Client: A lone tyrosine stands out among the lysines and acids of a mostly helical site on my target, a DUF4890 domain-containing protein from Spirosoma.

The target sequence is: MGRHRGMQPYQAADPTTRAQRMTDQMAKQLSLDEATSKKVYDLTLARAQKVDAIQKGTDDNKAKNQALKANADEFKSKLKGILTPDQFTKFESMRGRMGRGRGNSGPDGDKDSKDQK

My starting antibody Fv is: VH: EVQLQESGPSLVKPSQTLSLTCSVTGDSVTSGFWSWIRKFPGNKLEYMGYINRSGRTYYHPSLKSRISITRDTSKNQYYLQLNSVTTEDTATYYCASLFKDVWGAGTTVTVSS VL: DIVLTQSPATLSVTPGDSVSLSCRASQSINNYLHWYQQKSHESPRLLIKYATTLMSGIPSRFSGSGSGTDFTLSINSVETEDFGMYFCQQDDSSPSTFGGGTKLEIK

Backbone model:
Amino acid sequence: MGRHRGMQPYQAADPTTRAQRMTDQMAKQLSLDEATSKKVYDLTLARAQKVDAIQKGTDDNKAKNQALKANADEFKSKLKGILTPDQFTKFESMRGRMGRGRGNSGPDGDKDSKDQK
Amino acid sequence: EVQLQESGPSLVKPSQTLSLTCSVTGDSVTSGFWSWIRKFPGNKLEYMGYINRSGRTYYHPSLKSRISITRDTSKNQYYLQLNSVTTEDTATYYCASLFKDVWGAGTTVTVSS
Amino acid sequence: DIVLTQSPATLSVTPGDSVSLSCRASQSINNYLHWYQQKSHESPRLLIKYATTLMSGIPSRFSGSGSGTDFTLSINSVETEDFGMYFCQQDDSSPSTFGGGTKLEIK
Repeated sequence: MGRHRGMQPYQAADPTTRAQRMTDQMAKQLSLDEATSKKVYDLTLARAQKVDAIQKGTDDNKAKNQALKANADEFKSKLKGILTPDQFTKFESMRGRMGRGRGNSGPDGDKDSKDQK
Repeated sequence: EVQLQESGPSLVKPSQTLSLTCSVTGDSVTSGFWSWIRKFPGNKLEYMGYINRSGRTYYHPSLKSRISITRDTSKNQYYLQLNSVTTEDTATYYCASLFKDVWGAGTTVTVSS
Repeated sequence: DIVLTQSPATLSVTPGDSVSLSCRASQSINNYLHWYQQKSHESPRLLIKYATTLMSGIPSRFSGSGSGTDFTLSINSVETEDFGMYFCQQDDSSPSTFGGGTKLEIK
């Protein structure tokens, strides 16, 4: 079983923190203005809350993975209505590259070398 | 528990530059959007502009030639500069994060000879 | 810029009265309309976000309604601490804009 490192729930920041981080990343990468960023934040928060509800549920891992995918697809569909076509195209390029984990260390500058934030 | 506090002069002469500081505690100025908003005598509010996580700024078009918003991440502060002020810039100035629904206490600036 | 027009400019009421404050937008802003209260010498205080969502700690006598271009803040049975300025604010598109305010004052 590809159990994610230990049980995820104790590793997740609260949904507000996760939503803020993702929104900041998207705002930077997609050059979002304040109004669009607030819309993205609200959508991202709803997604994060649903992830937590799914993870805390009693379904088996296959059912949880299916629910998480459905949640991600719903998020993407709603996001398409918020972003411009160019921004959405960039988002999809980023999503393929980002690989959503909590892989906290990107290869950028926050890596292992005592990179202080 | 995010807190914002404005500091700067309460009196500025016409044609001078108004400089204000917002000190942020409980969060980082590199996260989200950090704004300046002012309230004129007569209770009209004007959204002046923001600085975001990446250091990009937005300025209200009526102010674009005179306004600058900057930050110092090491001090966790962001700043307002408003050049060439006139008496019509007399207002209470707030720093704010509308994402987080946090406003500073406001600082009243009078522009007068 | 999206213009928000608040009416009336002033409401004079007796505590216990129920009132409604109007905010109209120059174009549809869906539900991206927020209501603030500001008392003398205080910072604005968010009461309602997204037209209808009452913020934690705000008394239930406050409520919001509307969508699109027409929005209403209602106060059932005004209390003495409710007097002050009320602003609507939109952030559907940049720049964020505020209405001109409604002053709620004691009769």

Consultant: Every structure and outcome here is a model's prediction of binding, not a measurement. Numbering runs sequentially along each chain. I label antibody residues heavy or light; the others, like that Tyr41, are the target's.

Client: The first round is light Asp91→Ala, at a residue that forms a salt bridge with Lys38.

Consultant: The model finds this far more likely to bind, and it becomes the working design. Alanine only grazes Ala35 and Lys39, while Lys38 now pairs with heavy Asp101 and hydrogen-bonds to the heavy Phe99 backbone. Removing one partner may free the lysine for a better arrangement.

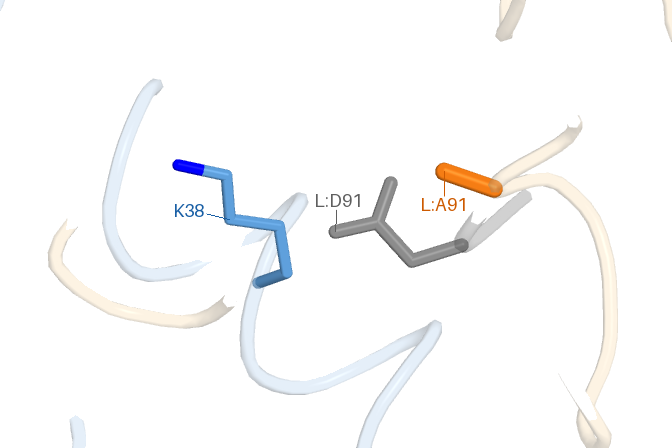
Light Asp91→Ala near Lys38, with the old side chain gray, the new one orange and target residues blue. Throughout, dashed lines are the polar contacts of just the one model drawn; the description keeps to bonds found in a majority of the models.

Client: What about light Tyr32→Asp? The tyrosine rests against Lys39.

Consultant: Predicted binding becomes far less likely, with no reliable placement of the antibody. An acid could attract the lysine, but probably cannot replace a ring lying along its hydrocarbon stem.

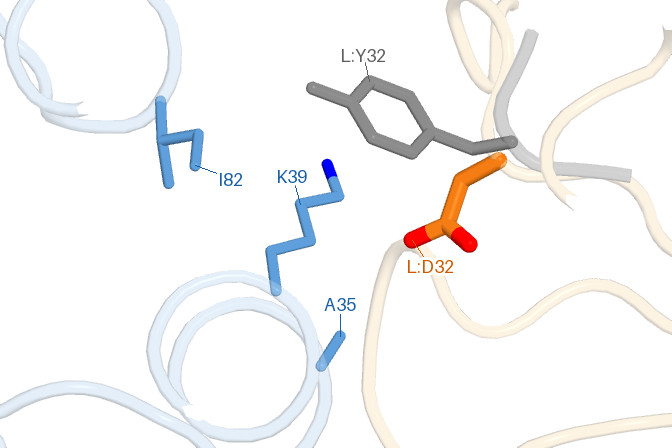
Light Tyr32→Asp with Ala35, Lys39 and Ile82.

Client: Heavy Tyr50 leans on Glu34. How does heavy Tyr50→Ile fare?

Consultant: It is less likely to bind, by the model. Isoleucine still meets Glu34, but heavy Ser35 loses its hydrogen bond there, and heavy Lys100 leaves Tyr41. The ring may help position the surrounding contacts.

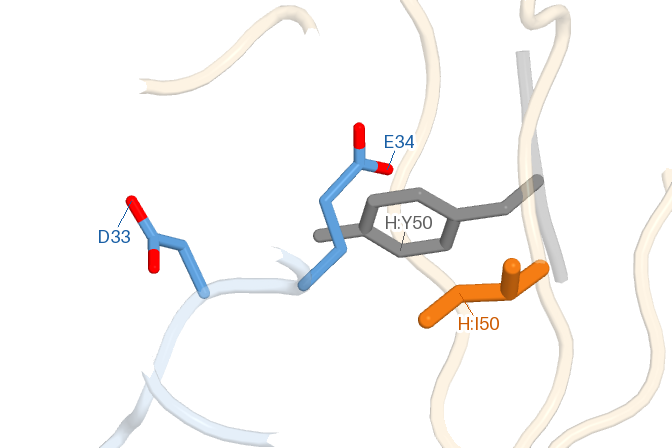
Heavy Tyr50→Ile beside Asp33 and Glu34.

Client: And heavy Leu98→Lys, where the backbone hydrogen-bonds to Lys38?

Consultant: The modelled chance of binding drops sharply, and no convincing complex emerges. Lysine has the same backbone, so I suspect the cost lies in bringing a positive charge close to Lys38.

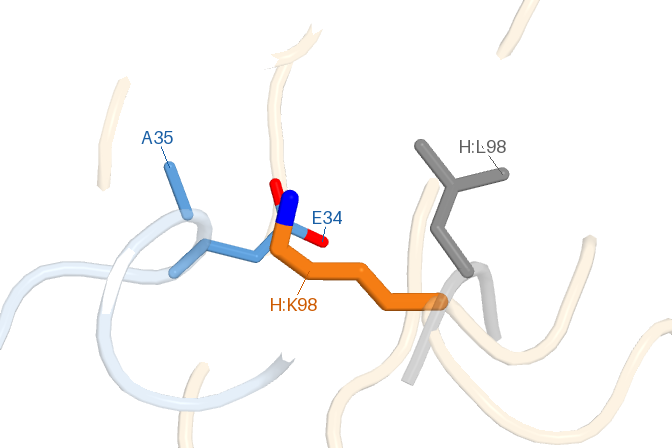
Heavy Leu98→Lys laid onto the earlier pose, near Glu34 and Ala35.

Client: Suppose light Tyr32→Arg comes with light Tyr50→Ile. The first tyrosine touches Lys39; the second contacts and hydrogen-bonds to Asp42.

Consultant: Together they make binding far less likely in the prediction, and the pose is uncertain. Arginine might repel Lys39, and isoleucine has no hydroxyl for Asp42, but their effects cannot be separated.

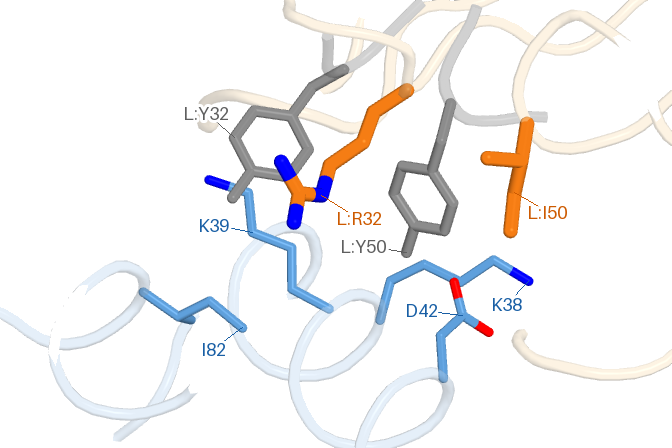
Light Tyr32→Arg and Tyr50→Ile around Lys38, Lys39, Asp42 and Ile82.

Client: What does light Tyr50→Lys do alone, at that same contact with Asp42?

Consultant: The model rates it less likely to bind. The lysine hardly reaches Asp42 and forms no salt bridge. Heavy Arg53 gains one with Asp24, but heavy Lys100 comes off Tyr41. Extra positive charge may sit poorly near Lys38 and Lys39.

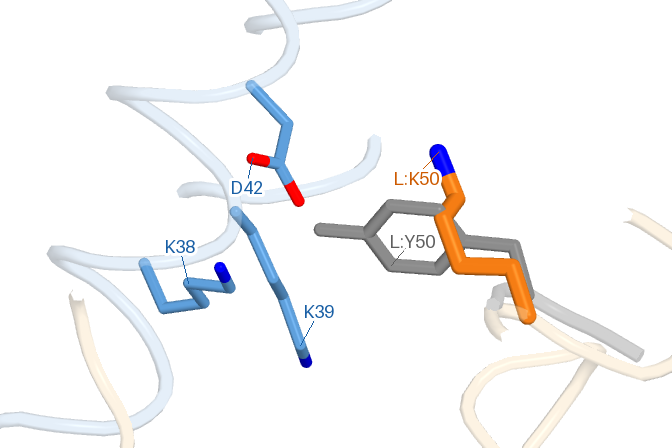
Light Tyr50→Lys with Lys38, Lys39 and Asp42.

Client: Next, heavy Arg53→Gln with light Ala91→Gly. The arginine hydrogen-bonds to the Asp24 backbone and touches Asp24 and Lys28; the alanine brushes Ala35 and Lys39.

Consultant: This pair is more likely to bind, by the model, and both swaps enter the working design. Glutamine keeps the Asp24 contacts without touching Lys28, glycine makes the same faint contacts as alanine, and heavy Phe33 gains Ala27. The heavy Phe99 backbone loses its bond to Lys38. Less repulsion from Lys28 could help, though neither swap can be credited alone.

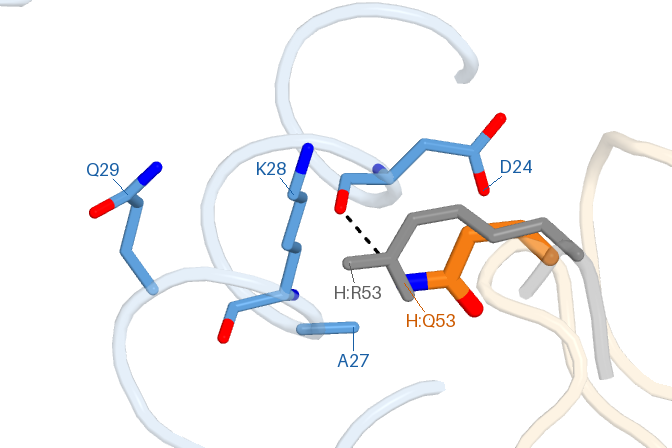
Heavy Arg53→Gln with Asp24, Ala27, Lys28 and Gln29.

Client: Heavy Phe99 nestles against Thr23, Ser37, Lys38 and Tyr41. What happens with heavy Phe99→Asp?

Consultant: Binding is predicted to be far less likely, with no dependable pose. This spot probably needs a sizeable nonpolar side chain; a short acid would cover little and be costly to shield from water.

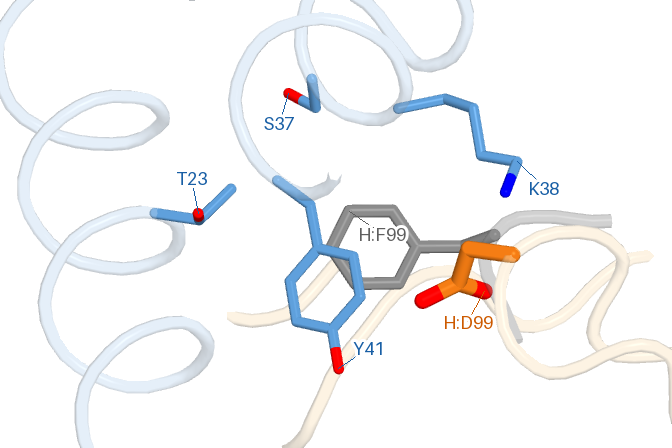
Heavy Phe99→Asp laid onto the earlier pose, among Thr23, Ser37, Lys38 and Tyr41.

Client: Consider light Tyr50→Leu with light Asp92→Gln. The tyrosine bonds to Asp42, and the aspartate holds Lys39 through a salt bridge and a backbone hydrogen bond.

Consultant: The model makes this far less likely to bind and cannot place it with confidence. A hydroxyl and a charge pair go at once, so either loss, or both, could be responsible.

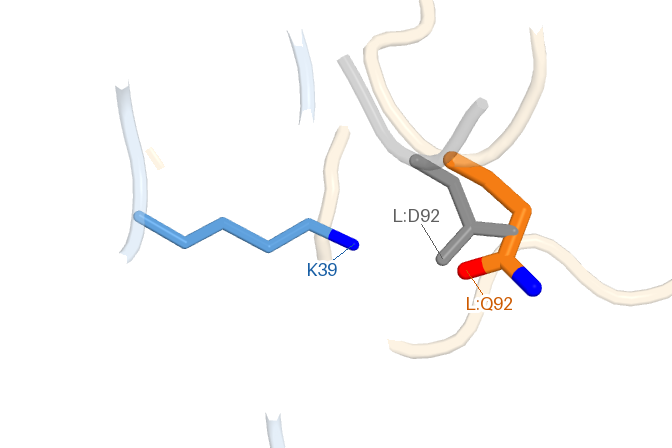
Light Asp92→Gln laid onto the earlier pose, beside Lys39.

Client: How about heavy Phe33→Tyr plus light Ser94→Tyr? The phenylalanine touches Ala27, Asp33, Glu34 and Ser37, and the serine touches Asp33.

Consultant: The computed likelihood of binding falls. Heavy Tyr33 keeps those contacts and adds hydrogen bonds to Ser37 and the Leu32 backbone, while light Tyr94 only skims Asp33, Glu34 and Ala35. That second ring may fit poorly, but the pairing leaves the cause open. Added hydrogen bonds do not guarantee a better design.

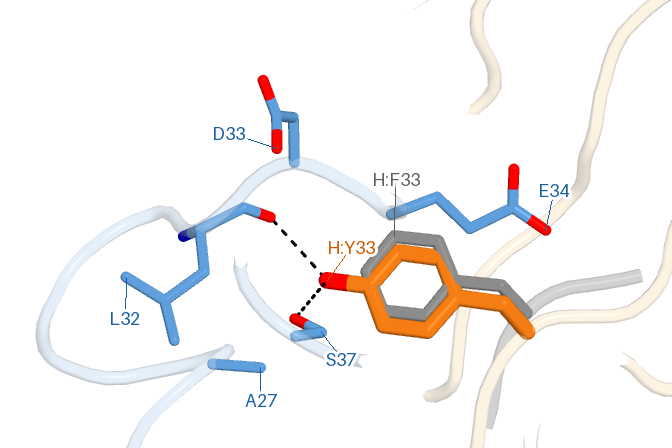
Heavy Phe33→Tyr with Ala27, Leu32, Asp33, Glu34 and Ser37.

Client: And heavy Gln53→Asp, where glutamine rests on Asp24 and bonds to its backbone?

Consultant: That is far less likely to bind, according to the model. The hydrogen bond disappears, two acids sit close together, and heavy Phe33 loses Ala27. Repulsion is a plausible cause, and aspartate also lacks the side-chain hydrogen-bond donor that arginine and glutamine offer.

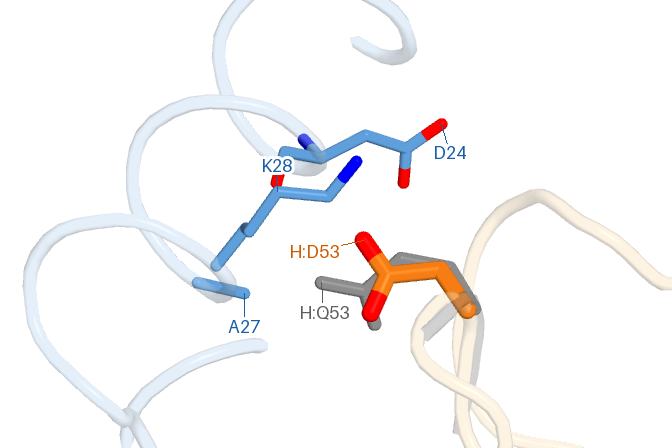
Heavy Gln53→Asp near Asp24, Ala27 and Lys28.

Client: What does heavy Phe99→Met do to that contact with Thr23, Ser37, Lys38 and Tyr41?

Consultant: Predicted binding becomes more likely, so methionine joins the working design. It gives up Thr23 but keeps the other three, while heavy Leu98 gains Glu34 and light His34 gains Lys38. A flexible nonpolar chain may let its neighbours settle closer.

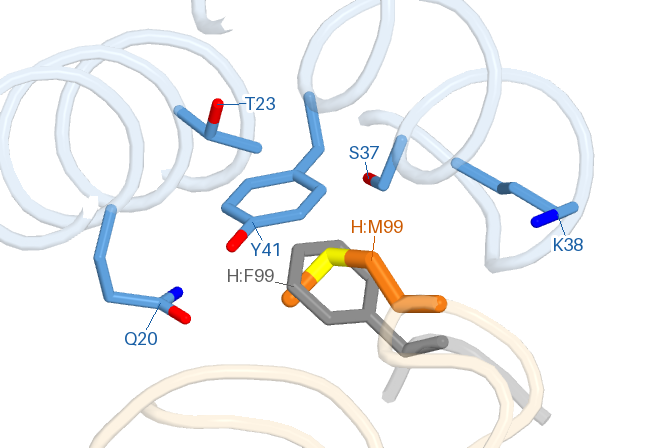
Heavy Phe99→Met among Gln20, Thr23, Ser37, Lys38 and Tyr41.

Client: Take light Tyr32→Lys with light Tyr50→Phe, at the contacts with Lys39 and Asp42 respectively.

Consultant: By the model, they leave the antibody far less likely to bind, without a trustworthy pose. Lysine could repel Lys39, and phenylalanine cannot hydrogen-bond to Asp42. The shares are unclear, though every variant lacking light Tyr32 has fared this way.

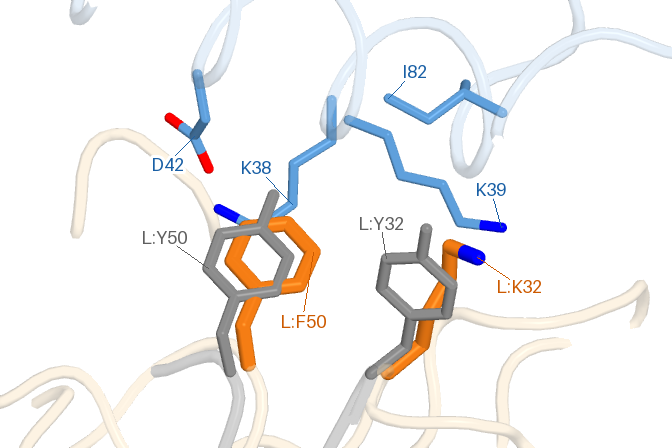
Light Tyr32→Lys and Tyr50→Phe laid onto the earlier pose, around Lys38, Lys39, Asp42 and Ile82.

Client: Light Lys49, in the framework, forms a salt bridge with Asp42 and lies near the like-charged Lys38. What about light Lys49→Leu?

Consultant: The predicted chance of binding falls steeply. The antibody shifts, leaving leucine just brushing Ala46. Heavy Phe33 now meets Lys38 and Tyr41, and heavy Ser31 loses its hydrogen bonds to Gln20 and Asp24. The salt bridge seems to anchor the pose, outweighing any repulsion.

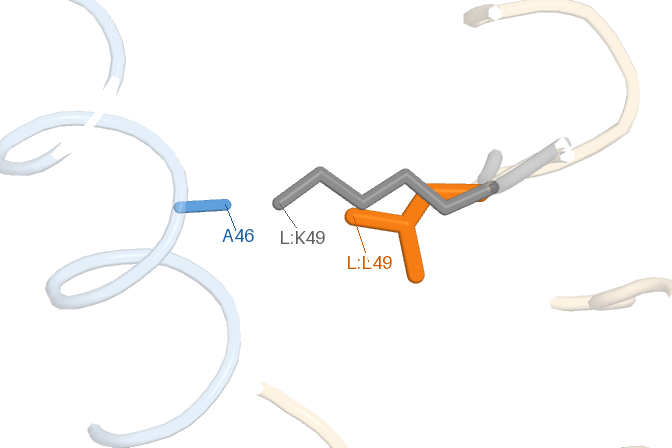
Light Lys49→Leu near Ala46, with the old binder laid onto the new pose.

Client: And light Ser94→Asn? The serine now touches Asp33 and hydrogen-bonds to the Ala35 backbone.

Consultant: It is about as likely to bind, by the model, so serine stays. Asparagine reproduces both contacts, and heavy Tyr50 picks up Asp33. Either small polar residue appears to serve.

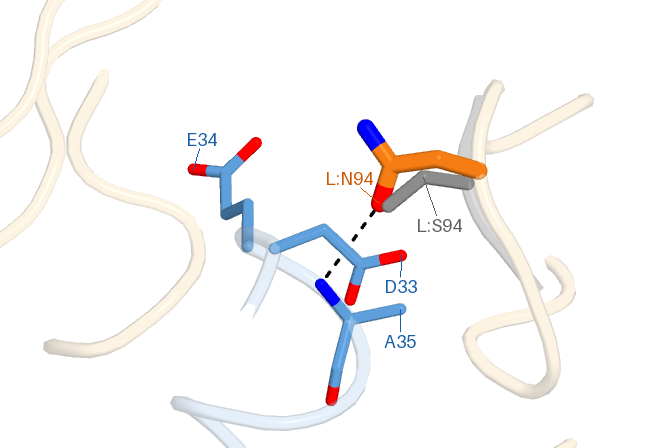
Light Ser94→Asn with Asp33, Glu34 and Ala35.

Client: What happens with light Tyr50→Asp, where the tyrosine bonds to Asp42?

Consultant: The predicted likelihood of binding is essentially unchanged, and tyrosine stays. The new acid sits near Asp42, light His34 loses Lys38, and heavy Met99 gains Thr23. The contacts do not explain this tolerance, although nearby lysines might offset the repulsion. The tyrosine's hydrogen bond looks dispensable.

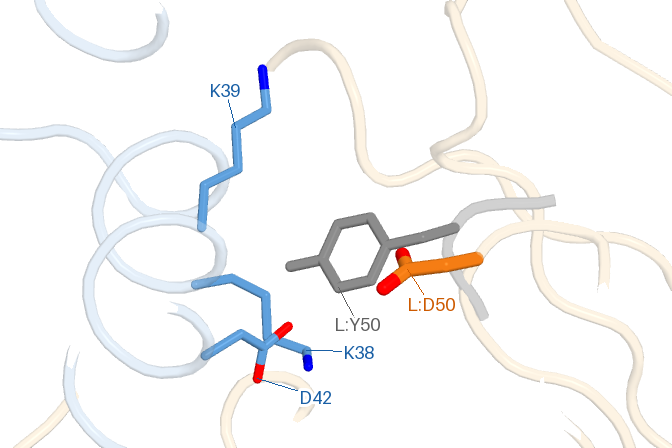
Light Tyr50→Asp with Lys38, Lys39 and Asp42.

Client: Which design comes out best overall?

Consultant: The one carrying heavy Arg53→Gln, heavy Phe99→Met and light Asp91→Gly, reached by way of alanine. It has a confidently modelled interface and is predicted to be far more likely to bind than the start.

Its sequence is: VH: EVQLQESGPSLVKPSQTLSLTCSVTGDSVTSGFWSWIRKFPGNKLEYMGYINQSGRTYYHPSLKSRISITRDTSKNQYYLQLNSVTTEDTATYYCASLMKDVWGAGTTVTVSS VL: DIVLTQSPATLSVTPGDSVSLSCRASQSINNYLHWYQQKSHESPRLLIKYATTLMSGIPSRFSGSGSGTDFTLSINSVETEDFGMYFCQQGDSSPSTFGGGTKLEIK

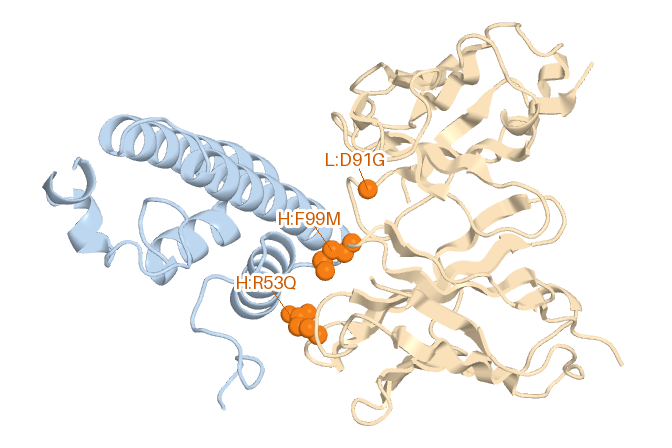
The final complex, with the target pale blue, the binder pale orange and side chains that differ from the start as orange spheres.

Client: So what does this target want from a binder?

Consultant: The predictions favor a flexible nonpolar side chain at heavy 99, against Ser37, Lys38 and Tyr41. Around Lys38, they favor a tiny uncharged residue at light 91, with heavy Asp101 supplying the salt bridge. They also favor keeping light Tyr32 on Lys39, light Lys49 paired with Asp42, and heavy Tyr50 on Glu34. Heavy 53 suits a hydrogen-bond donor such as glutamine, and light 94 a small polar residue. Light Asp92 pairs with Lys39, though its own contribution is not isolated, and light 50 accepts tyrosine or aspartate.

They disfavor acids at heavy 53, heavy 99, light 32 and light 91, and lysine at heavy 98 or light 50. Because this site mixes both charges so closely, each charged side chain has to suit all its neighbours.